# Shaping a nanobody against a MarR family protein

A phenylalanine on a helix near the C terminus is the only aromatic residue in the site considered here, a mostly helical surface with many charged side chains. It belongs to the target, a MarR family protein from Alphaproteobacteria. The binder is a nanobody of 117 residues.

Target sequence: MQKKALDGYISYALATAHRSVDMSIKARLKKHGVQLEAWRIMECLNAENHLTMGALAKAVLINPPTLSKLVDRMVSDGLVHRLIAVSDHRQINLLLTDLGRHRMLKIRKDVEDQDEVLIGKLDGREQSVLIDLLFKLSN

Starting nanobody: EVQLVESGGGLVQPGGSLTLSCAASGFTISDYYMAWYRQAPGKKRELVAFIKRRGSTNYMDSVKGRFTISRDNAKNSVYLQMNSLRAEDTAVYYCAAFAFYLFQPSWGQGTLVTVSS

A model of the two together, with the target as the first chain:
């Protein structure tokens, strides 16, 4: 069984956990008709005004071609504006629209509720340790 | 301009207490997860306490029962109540703001806490 051959690797364990968490969040997002990555884009743009495509790709953990297609759809849907950076006319800043912000906030409530369900599998000590370990592994 | 300004650090005797404050400007903390980190000389910066948008909290084991993080969204401020201070709590304390859970924090400049006889 292929899973037994990989069970000793921390990188595989993290991938397995990530997959399980993603499936749970995506199920919750289904009623909003929103891809997880689209919601992440809206959260990032709400937090930081005038992000570029490069910065956003890093932030939402997808490759630039995939991000470009998703942003195009979100622009078409009125959720995001493209702005041309004053200092570099080839670099396009992105801005969350009022419609995008409103939609993001409605989705945020459900995502936070699901996130609490997921973390609720852990007691308070386990949550604290997990947060520290994820920070160490990510930075 | 996004800024976090820590205050309330100082010299305190073992067993003493301090309250650290973090005033935020240029953004509204109600949209953010807030945390305190600390860095002792020669050591890596470490998470001390974390408070979510809705107020639930998490603490590192070494400070549980002694430290309390809180937020006041109306004053756009975050606090760290530190009780029963020990020499090992000596560090520069930093306020941090996360738009996502642990995602790309904004940092303050730090406030020094020295616990010494």
């Amino acid at each position: 069984m292929q899973k037994k051959a990989l069970d000793g690797y921390i990188s595989y364990a993290l991938a397995t956990a990530h997959r399980s968490v993603d499936m749970s969040i995506k199920a919750r997002l289904k009623k909003h008709g929103v891809q997880l990555e689209a919601w992440r884009i809206m959260e990032c743009l709400n937090a930081e005004n005038h992000l570029t495509m490069g910065a956003l790709a890093k932030a939402v953990l997808i490759n630039p071609p995939t991000l470009s297609k998703l942003v195009d759809r979100m622009v078409s849907d009125g959720l995001v504006h493209r702005l041309i950076a004053v200092s570099d006319h080839r670099q396009i800043n992105l801005l969350l629209t009022d419609l995008g912000r409103h939609r993001m906030l409605k989705i945020r409530k459900d995502v936070e509720d699901q996130d609490e369900v997921l973390i609720g599998k852990l007691d308070g000590r386990e949550q604290s340790v997990l947060i520290d370990l994820l920070f160490k592994l990510s930075n | 301009e996004v800024q976090l300004v820590e205050s309330g650090g100082g010299l305190v005797q073992p067993g003493g207490s301090l309250t650290l404050s973090c005033a935020a400007s240029g953004f509204t903390i109600s949209d953010y997860y807030m945390a305190w980190y600390r860095q002792a000389p020669g050591k890596k910066r470490e998470l001390v306490a974390f408070i979510k948008r809705r107020g639930s909290t998490n603490y590192m084991d070494s400070v549980k029962g002694r430290f309390t993080i809180s937020r006041d969204n109306a004053k756009n401020s975050v606090y760290l109540q530190m009780n029963s201070l020990r020499a090992e709590d000596t560090a520069v304390y930093y306020c941090a703001a996360f738009a996502f859970y642990l995602f790309q924090p904004s940092w303050g400049q730090g406030t020094l806490v020295t616990v010494s006889s």

All structures and outcomes here come from computer predictions of the complex and its interface, not from measurements. Residues are numbered sequentially along each chain, without an antibody numbering scheme. Each mutant is made from the running best and compared with it. At first that is the starting nanobody, which cannot be placed on the target with confidence.

## The binder's CDR1 and CDR3 loops

The first mutation is Tyr32Leu in CDR1, where the tyrosine has no assignable contacts. It is predicted to make binding about the same. The mutant has no reliable pose either, so there is no structural lesson to draw, and the starting design stays.

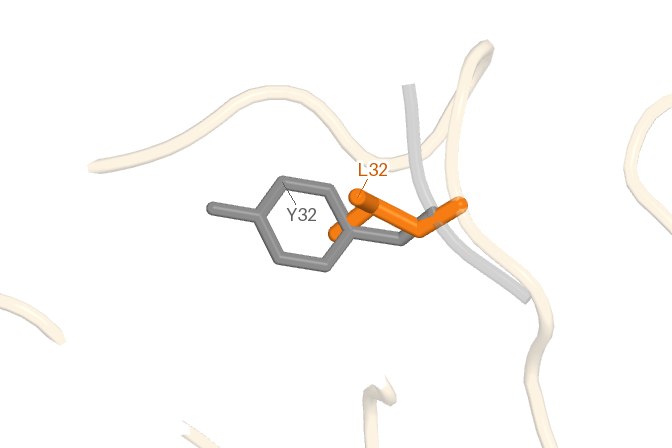
Tyr32Leu, with the old binder laid onto the new pose, the old side chain gray and the new one orange; target residues, blue in the close-ups, are too distant to appear here. Only one of the repeated predictions is pictured each time, with dashes for its possible hydrogen bonds; the discussion ignores those that don't recur across predictions.

Asp31Asn + Tyr33Val + Ala99Asp + Phe103Leu alters CDR1 and CDR3 together, again at residues with no known partners. The prediction is that this nanobody binds the target worse. Its placement remains uncertain, so contacts cannot explain the loss, and the set is dropped.

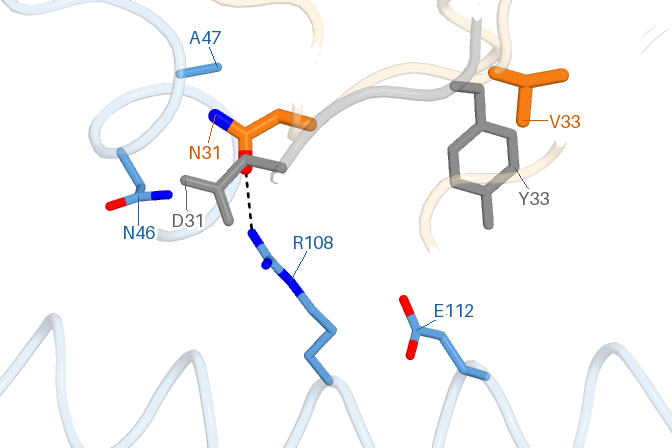
Asp31Asn and Tyr33Val, with target Asn46, Ala47, Arg108 and Glu112.

Phe103Ser exchanges the same CDR3 ring for a small polar side chain. With it, the binder is expected to bind less tightly, and the phenylalanine stays. Hydrophobic bulk may be useful here, although there is still no dependable pose to support that inference.

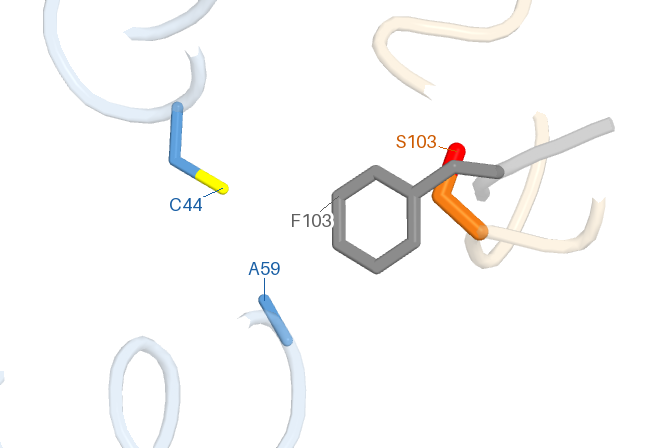
Phe103Ser, with target Cys44 and Ala59.

Phe98Leu replaces another CDR3 ring of unknown contacts with a smaller, branched hydrophobic group. In the model, this variant looks like a better binder than the running best. A confident pose emerges, with binder Leu98 resting against target Ile131 and Phe135. These residues lie one helical turn apart and form a nonpolar patch, which leucine plausibly fits more easily than a rigid ring does. Phe98Leu is carried forward.

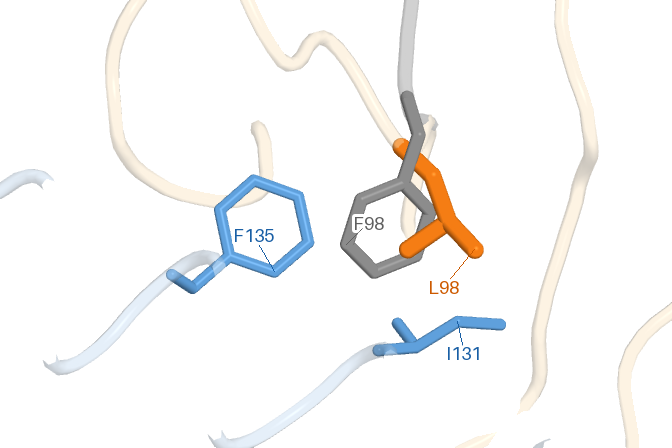
Phe98Leu, with the old binder laid onto the new pose, beside target Ile131 and Phe135.

## The acidic stretch and the nonpolar patch

Lys52Thr + Arg53Thr + Ser56Thr + Leu98Phe combines CDR2 mutations with a return to phenylalanine at the patch. Binder Lys52 forms a salt bridge with target Glu116, which binder Ser56 only grazes. Binder Arg53 pairs with target Glu43 and Glu112 while lying against the similarly charged Arg108.

The combination likely disfavors complex formation strongly and is discarded. The pose becomes uncertain again. Both the removal of positive charges and the return of the ring could contribute, and this mutant cannot separate them.

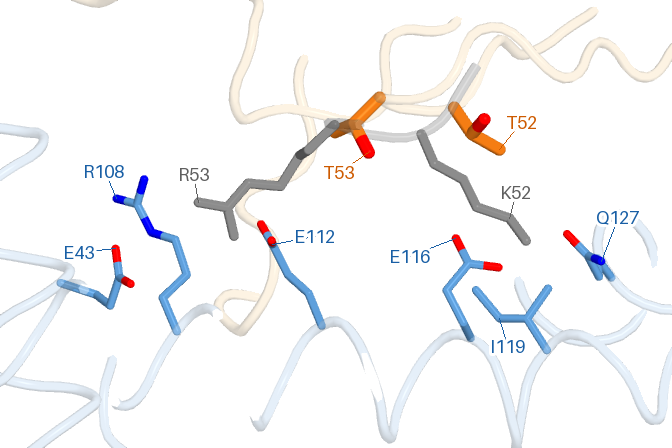
Arg53Thr and Lys52Thr, with target Glu43, Arg108, Glu112, Glu116, Ile119 and Gln127.

Phe100Ile changes a CDR3 ring that also lies against target Ile131 and Phe135. It makes predicted binding much weaker, and no trustworthy pose remains. Isoleucine is hydrophobic too, but it branches close to the backbone and probably cannot reproduce the ring's broad contact. Binder Phe100 stays. Even on the same patch, positions 98 and 100 appear to need different shapes.

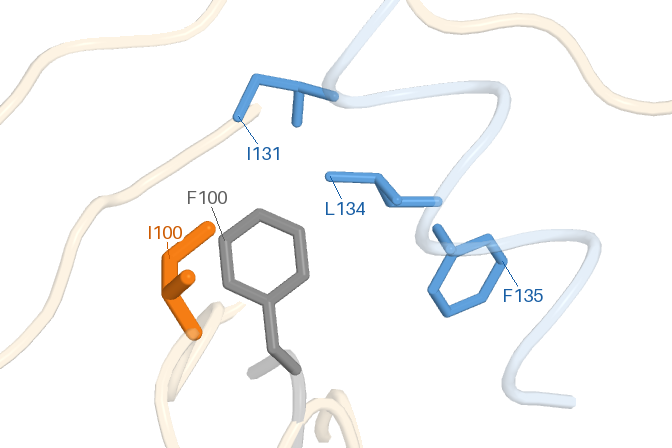
Phe100Ile, with target Ile131, Leu134 and Phe135.

Next comes Arg54Tyr + Asn58Asp + Tyr101His + Phe103Val. In CDR2, Arg54 forms salt bridges with target Glu112 and Asp113, and binder Asn58 touches target Gly124 and hydrogen bonds to Ser128. In CDR3, Tyr101 hydrogen bonds to target Glu48, while binder Phe103 meets target Ser138 and makes a backbone hydrogen bond to Asn139.

This set is computed to make the nanobody bind worse and is not kept. The pose shifts. Binder Tyr54 hydrogen bonds to target Glu112, Asp58 gains a salt bridge to target Arg125, His101 leans on target Ala59, and Val103 has no stable partner. The new contacts apparently fail to repay those lost, though no single mutation can be blamed.

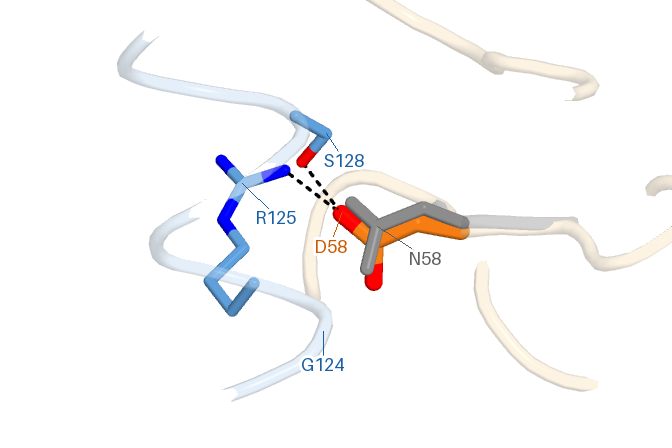
Asn58Asp, with the old binder laid onto the new pose, beside target Gly124, Arg125 and Ser128.

## The target's C-terminal end and the surface around Arg108

Phe103Met puts a flexible, unbranched side chain in place of the ring beside target Ser138 and Asn139. With it, the binder is expected to bind more tightly. Binder Met103 preserves those contacts and also reaches target Leu134 and Phe135, probably because it can bend along the helix.

Elsewhere, binder Asp31 loses its packing against target Ala47, Arg53 its salt bridge to target Glu43, and Tyr101 its hydrogen bond to target Glu48. The added nonpolar contact seems to outweigh these losses, and the mutant becomes the running best.

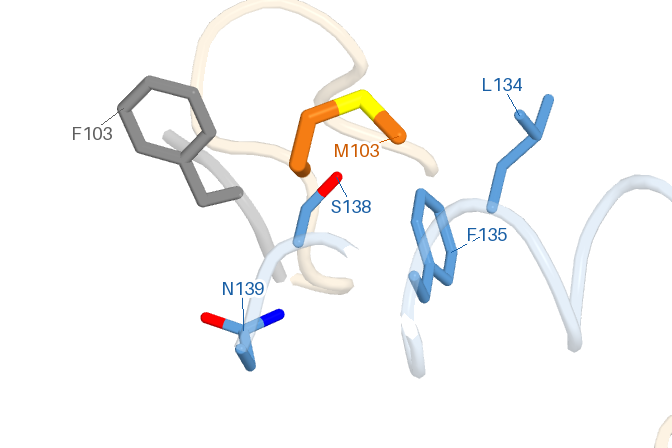
Phe103Met, with target Leu134, Phe135, Ser138 and Asn139.

Asp31Asn removes a charge from a CDR1 residue that now only brushes target Ala47 and Arg108. As modelled, the variant looks like neither a better nor a worse binder than the running best. The asparagine just skims target Ala47, suggesting that the position is too peripheral for its charge to matter much. The running best is unchanged.

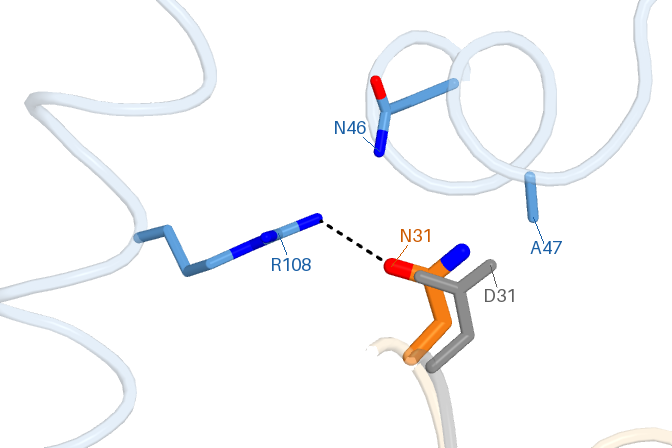
Asp31Asn, with target Asn46, Ala47 and Arg108.

Arg53Asn shortens and neutralizes a CDR2 residue in mixed surroundings: it forms a salt bridge with target Glu112 but presses against the positive Arg108. The mutation likely disfavors complex formation. Asparagine makes no lasting contact, so any relief from repulsion seems worth less than the lost salt bridge and packing. Arginine is retained.

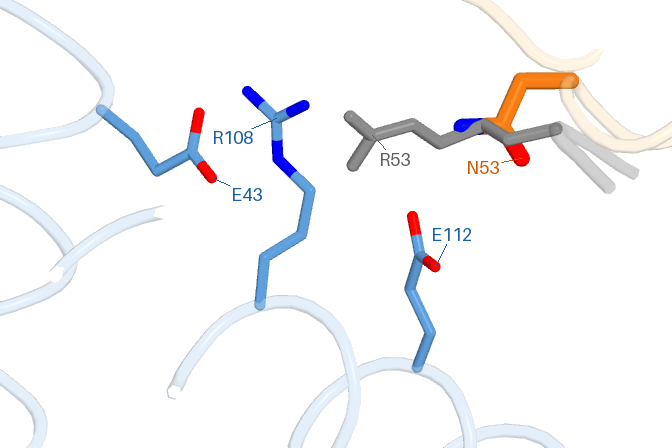
Arg53Asn, with target Glu43, Arg108 and Glu112.

Met103Asp places a short acidic side chain where methionine lies along target Leu134, Phe135 and Ser138. It makes computed binding far weaker and is rejected. Binder Asp103 forms a salt bridge with target Lys58 instead, giving up the packing and the backbone hydrogen bond to target Asn139. A carboxylate is costly to bury against nonpolar residues, and the new ion pair probably cannot make up for leaving them.

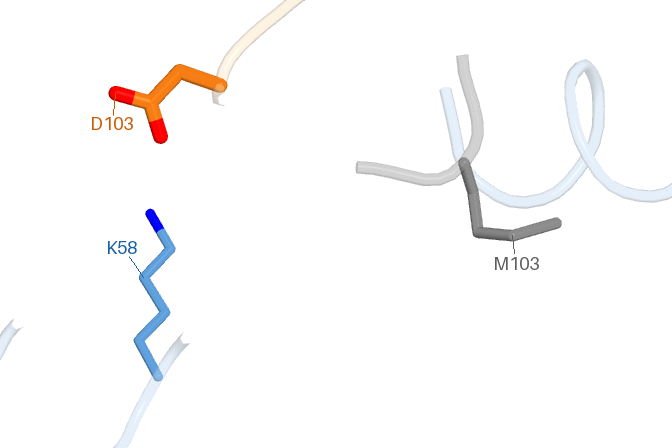
Met103Asp, with the old binder laid onto the new pose, beside target Lys58.

Phe50Arg + Arg53Gln + Ser56Asn + Met103Ile spans both regions. Binder Phe50, in CDR2, sits against target Gln127 and Ile131. Binder Arg53 pairs with target Glu112, Ser56 lightly touches target Glu116, and Met103 covers the end of the target's helix.

The prediction is that the nanobody binds far worse, and the set is dropped. The complex can no longer be modelled with confidence. A charge beside the nonpolar patch, a missing salt bridge and branching at position 103 are all possible causes.

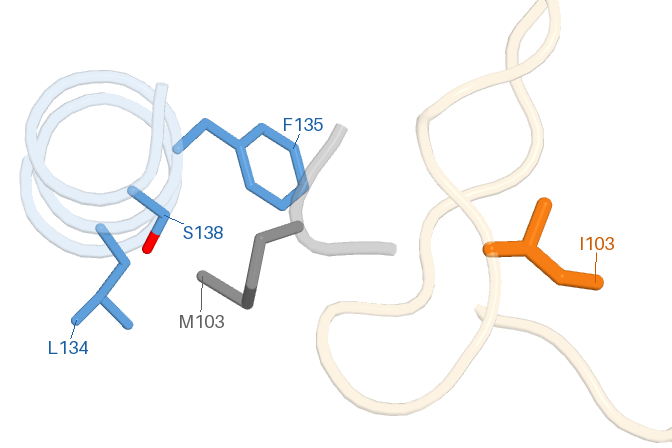
Met103Ile, with the variant laid onto the earlier design's pose, beside target Leu134, Phe135 and Ser138.

## CDR2 charges and the flanks of CDR3

Arg53Lys + Ala99Ile + Gln104Arg exchanges the basic residue facing target Arg108 and Glu112 and also alters CDR3. There, Ala99 has no consistent contact, and Gln104 only grazes target Phe135 and Asn139. With these mutations, the binder is expected to bind more tightly, and all are carried forward.

Binder Lys53 keeps the salt bridge to target Glu112 without crowding Arg108, which may ease repulsion. Binder Ile99 and Arg104 touch no more than their predecessors did, so contacts do not reveal their contribution, and the credit belongs to the set.

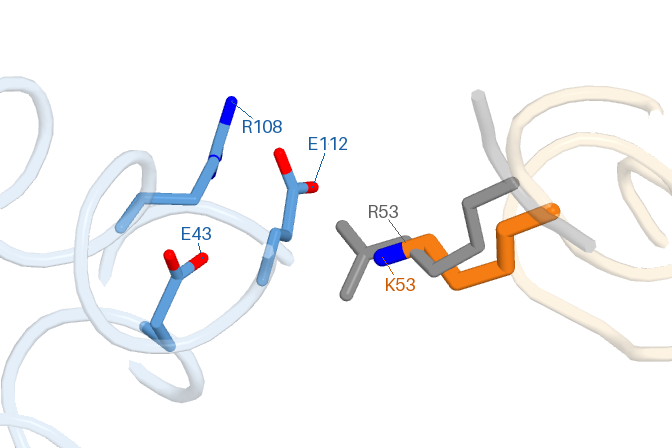
Arg53Lys, with target Glu43, Arg108 and Glu112.

Asp31Asn + Lys53Arg + Tyr101Arg + Pro105Arg returns arginine to the position paired with target Glu112 and raises the net positive charge. Binder Asp31 and Tyr101 currently lack stable partners, while Pro105 touches target Phe135. The modelled variant looks like a better binder than the running best and replaces it.

Binder Arg101 forms a salt bridge with target Glu48 and lies against Ala59, and binder Arg105 maintains contact with target Phe135. Binder Lys52 regains its salt bridge to target Glu116, Asn31 makes only glancing contacts, and Arg53 again sits close to target Arg108. Better charge matching is a reasonable explanation, but no mutation is isolated as the cause.

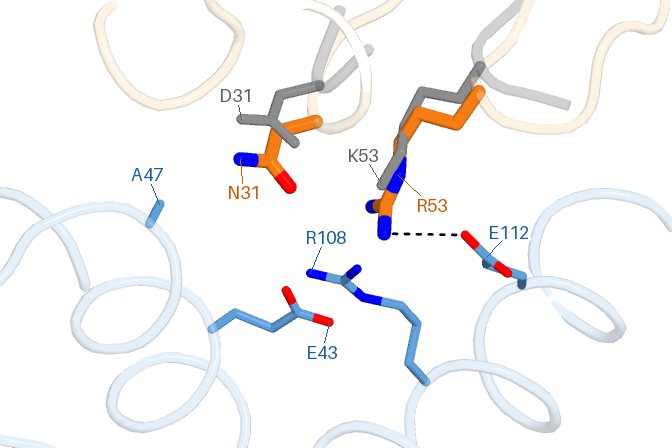
Lys53Arg and Asp31Asn, with target Glu43, Ala47, Arg108 and Glu112.

Arg54Ser removes the CDR2 side chain that forms salt bridges with target Glu112 and Asp113. It likely leaves complex formation about unaffected, so the running best stands. Binder Ser54 scarcely reaches target Glu116, and binder Lys52 loses contact with target Ile119. The lost contacts do not explain this tolerance. Perhaps these salt bridges gain little over what the same charges get from water.

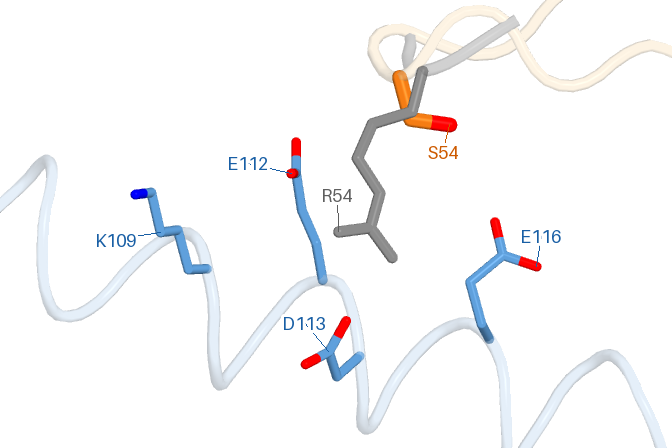
Arg54Ser, with target Lys109, Glu112, Asp113 and Glu116.

Tyr33Val + Arg54Tyr + Asn58Met + Arg104Ile changes that same arginine along with residues in each loop. Binder Tyr33 rests on target Ile131, Asn58 hydrogen bonds to target Ser128 and the Gly124 backbone, and binder Arg104 skims target Phe135.

The combination makes predicted binding much weaker and is discarded. In a shifted pose, binder Val33 and Ile104 have no steady partners, Tyr54 lies against target Glu112, and Met58 meets target Ile119. Since position 54 tolerates serine, losing its charge is unlikely to be the whole cause. The missing ring at 33 and hydrogen bonds at 58 may contribute.

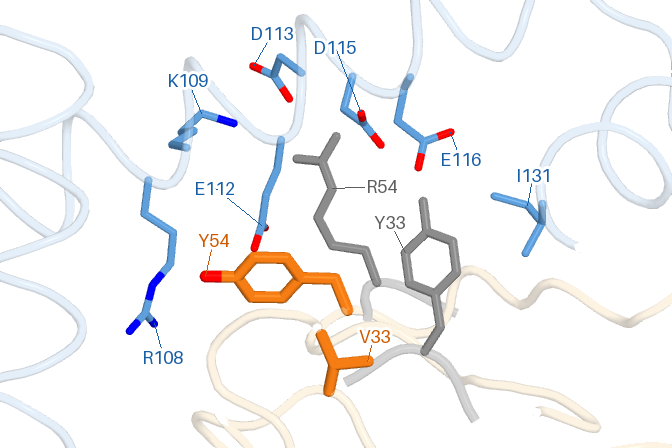
Arg54Tyr and Tyr33Val, with target residues including Arg108, Glu112, Asp113, Glu116 and Ile131.

## The whole interface

The overall best design carries Asp31Asn + Phe98Leu + Ala99Ile + Tyr101Arg + Phe103Met + Gln104Arg + Pro105Arg. It is predicted to bind far better than the starting nanobody, with moderate confidence in the modelled interface.

Final nanobody: EVQLVESGGGLVQPGGSLTLSCAASGFTISNYYMAWYRQAPGKKRELVAFIKRRGSTNYMDSVKGRFTISRDNAKNSVYLQMNSLRAEDTAVYYCAALIFRLMRRSWGQGTLVTVSS

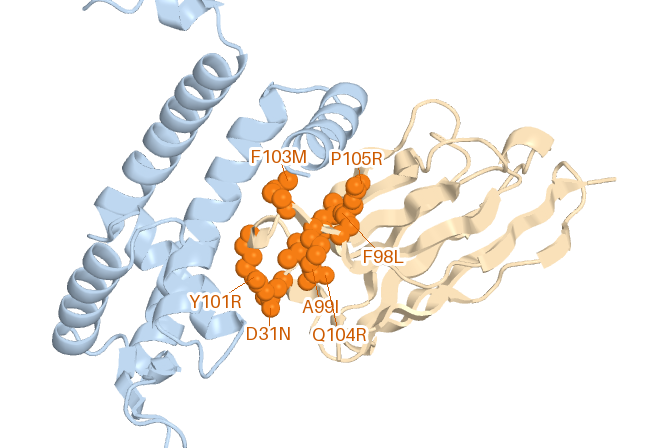
The final complex, with the target pale blue, the binder pale orange and the side chains that differ from the start as orange spheres.

The predictions chiefly favor well-shaped hydrophobic cover for target Ile131, Leu134 and Phe135. Single mutations support leucine over phenylalanine at binder position 98, phenylalanine over isoleucine at 100, and flexible methionine at 103. Binder Tyr33 and Phe50 add aromatic packing, and Asn58 adds hydrogen bonds nearby, although these are changed only in combinations.

Around this core, the predictions favor long basic side chains facing the target's acids. The clearest case is arginine or lysine at binder position 53, opposite target Glu112. Support is less direct for binder Lys52 opposite target Glu116 and binder Arg101 opposite target Glu48. Binder position 31 tolerates asparagine, and 54 tolerates serine.

The predictions argue against a small polar or acidic residue at 103, a short neutral one at 53, and giving up nonpolar packing on the target's C-terminal helix for the sake of a new salt bridge.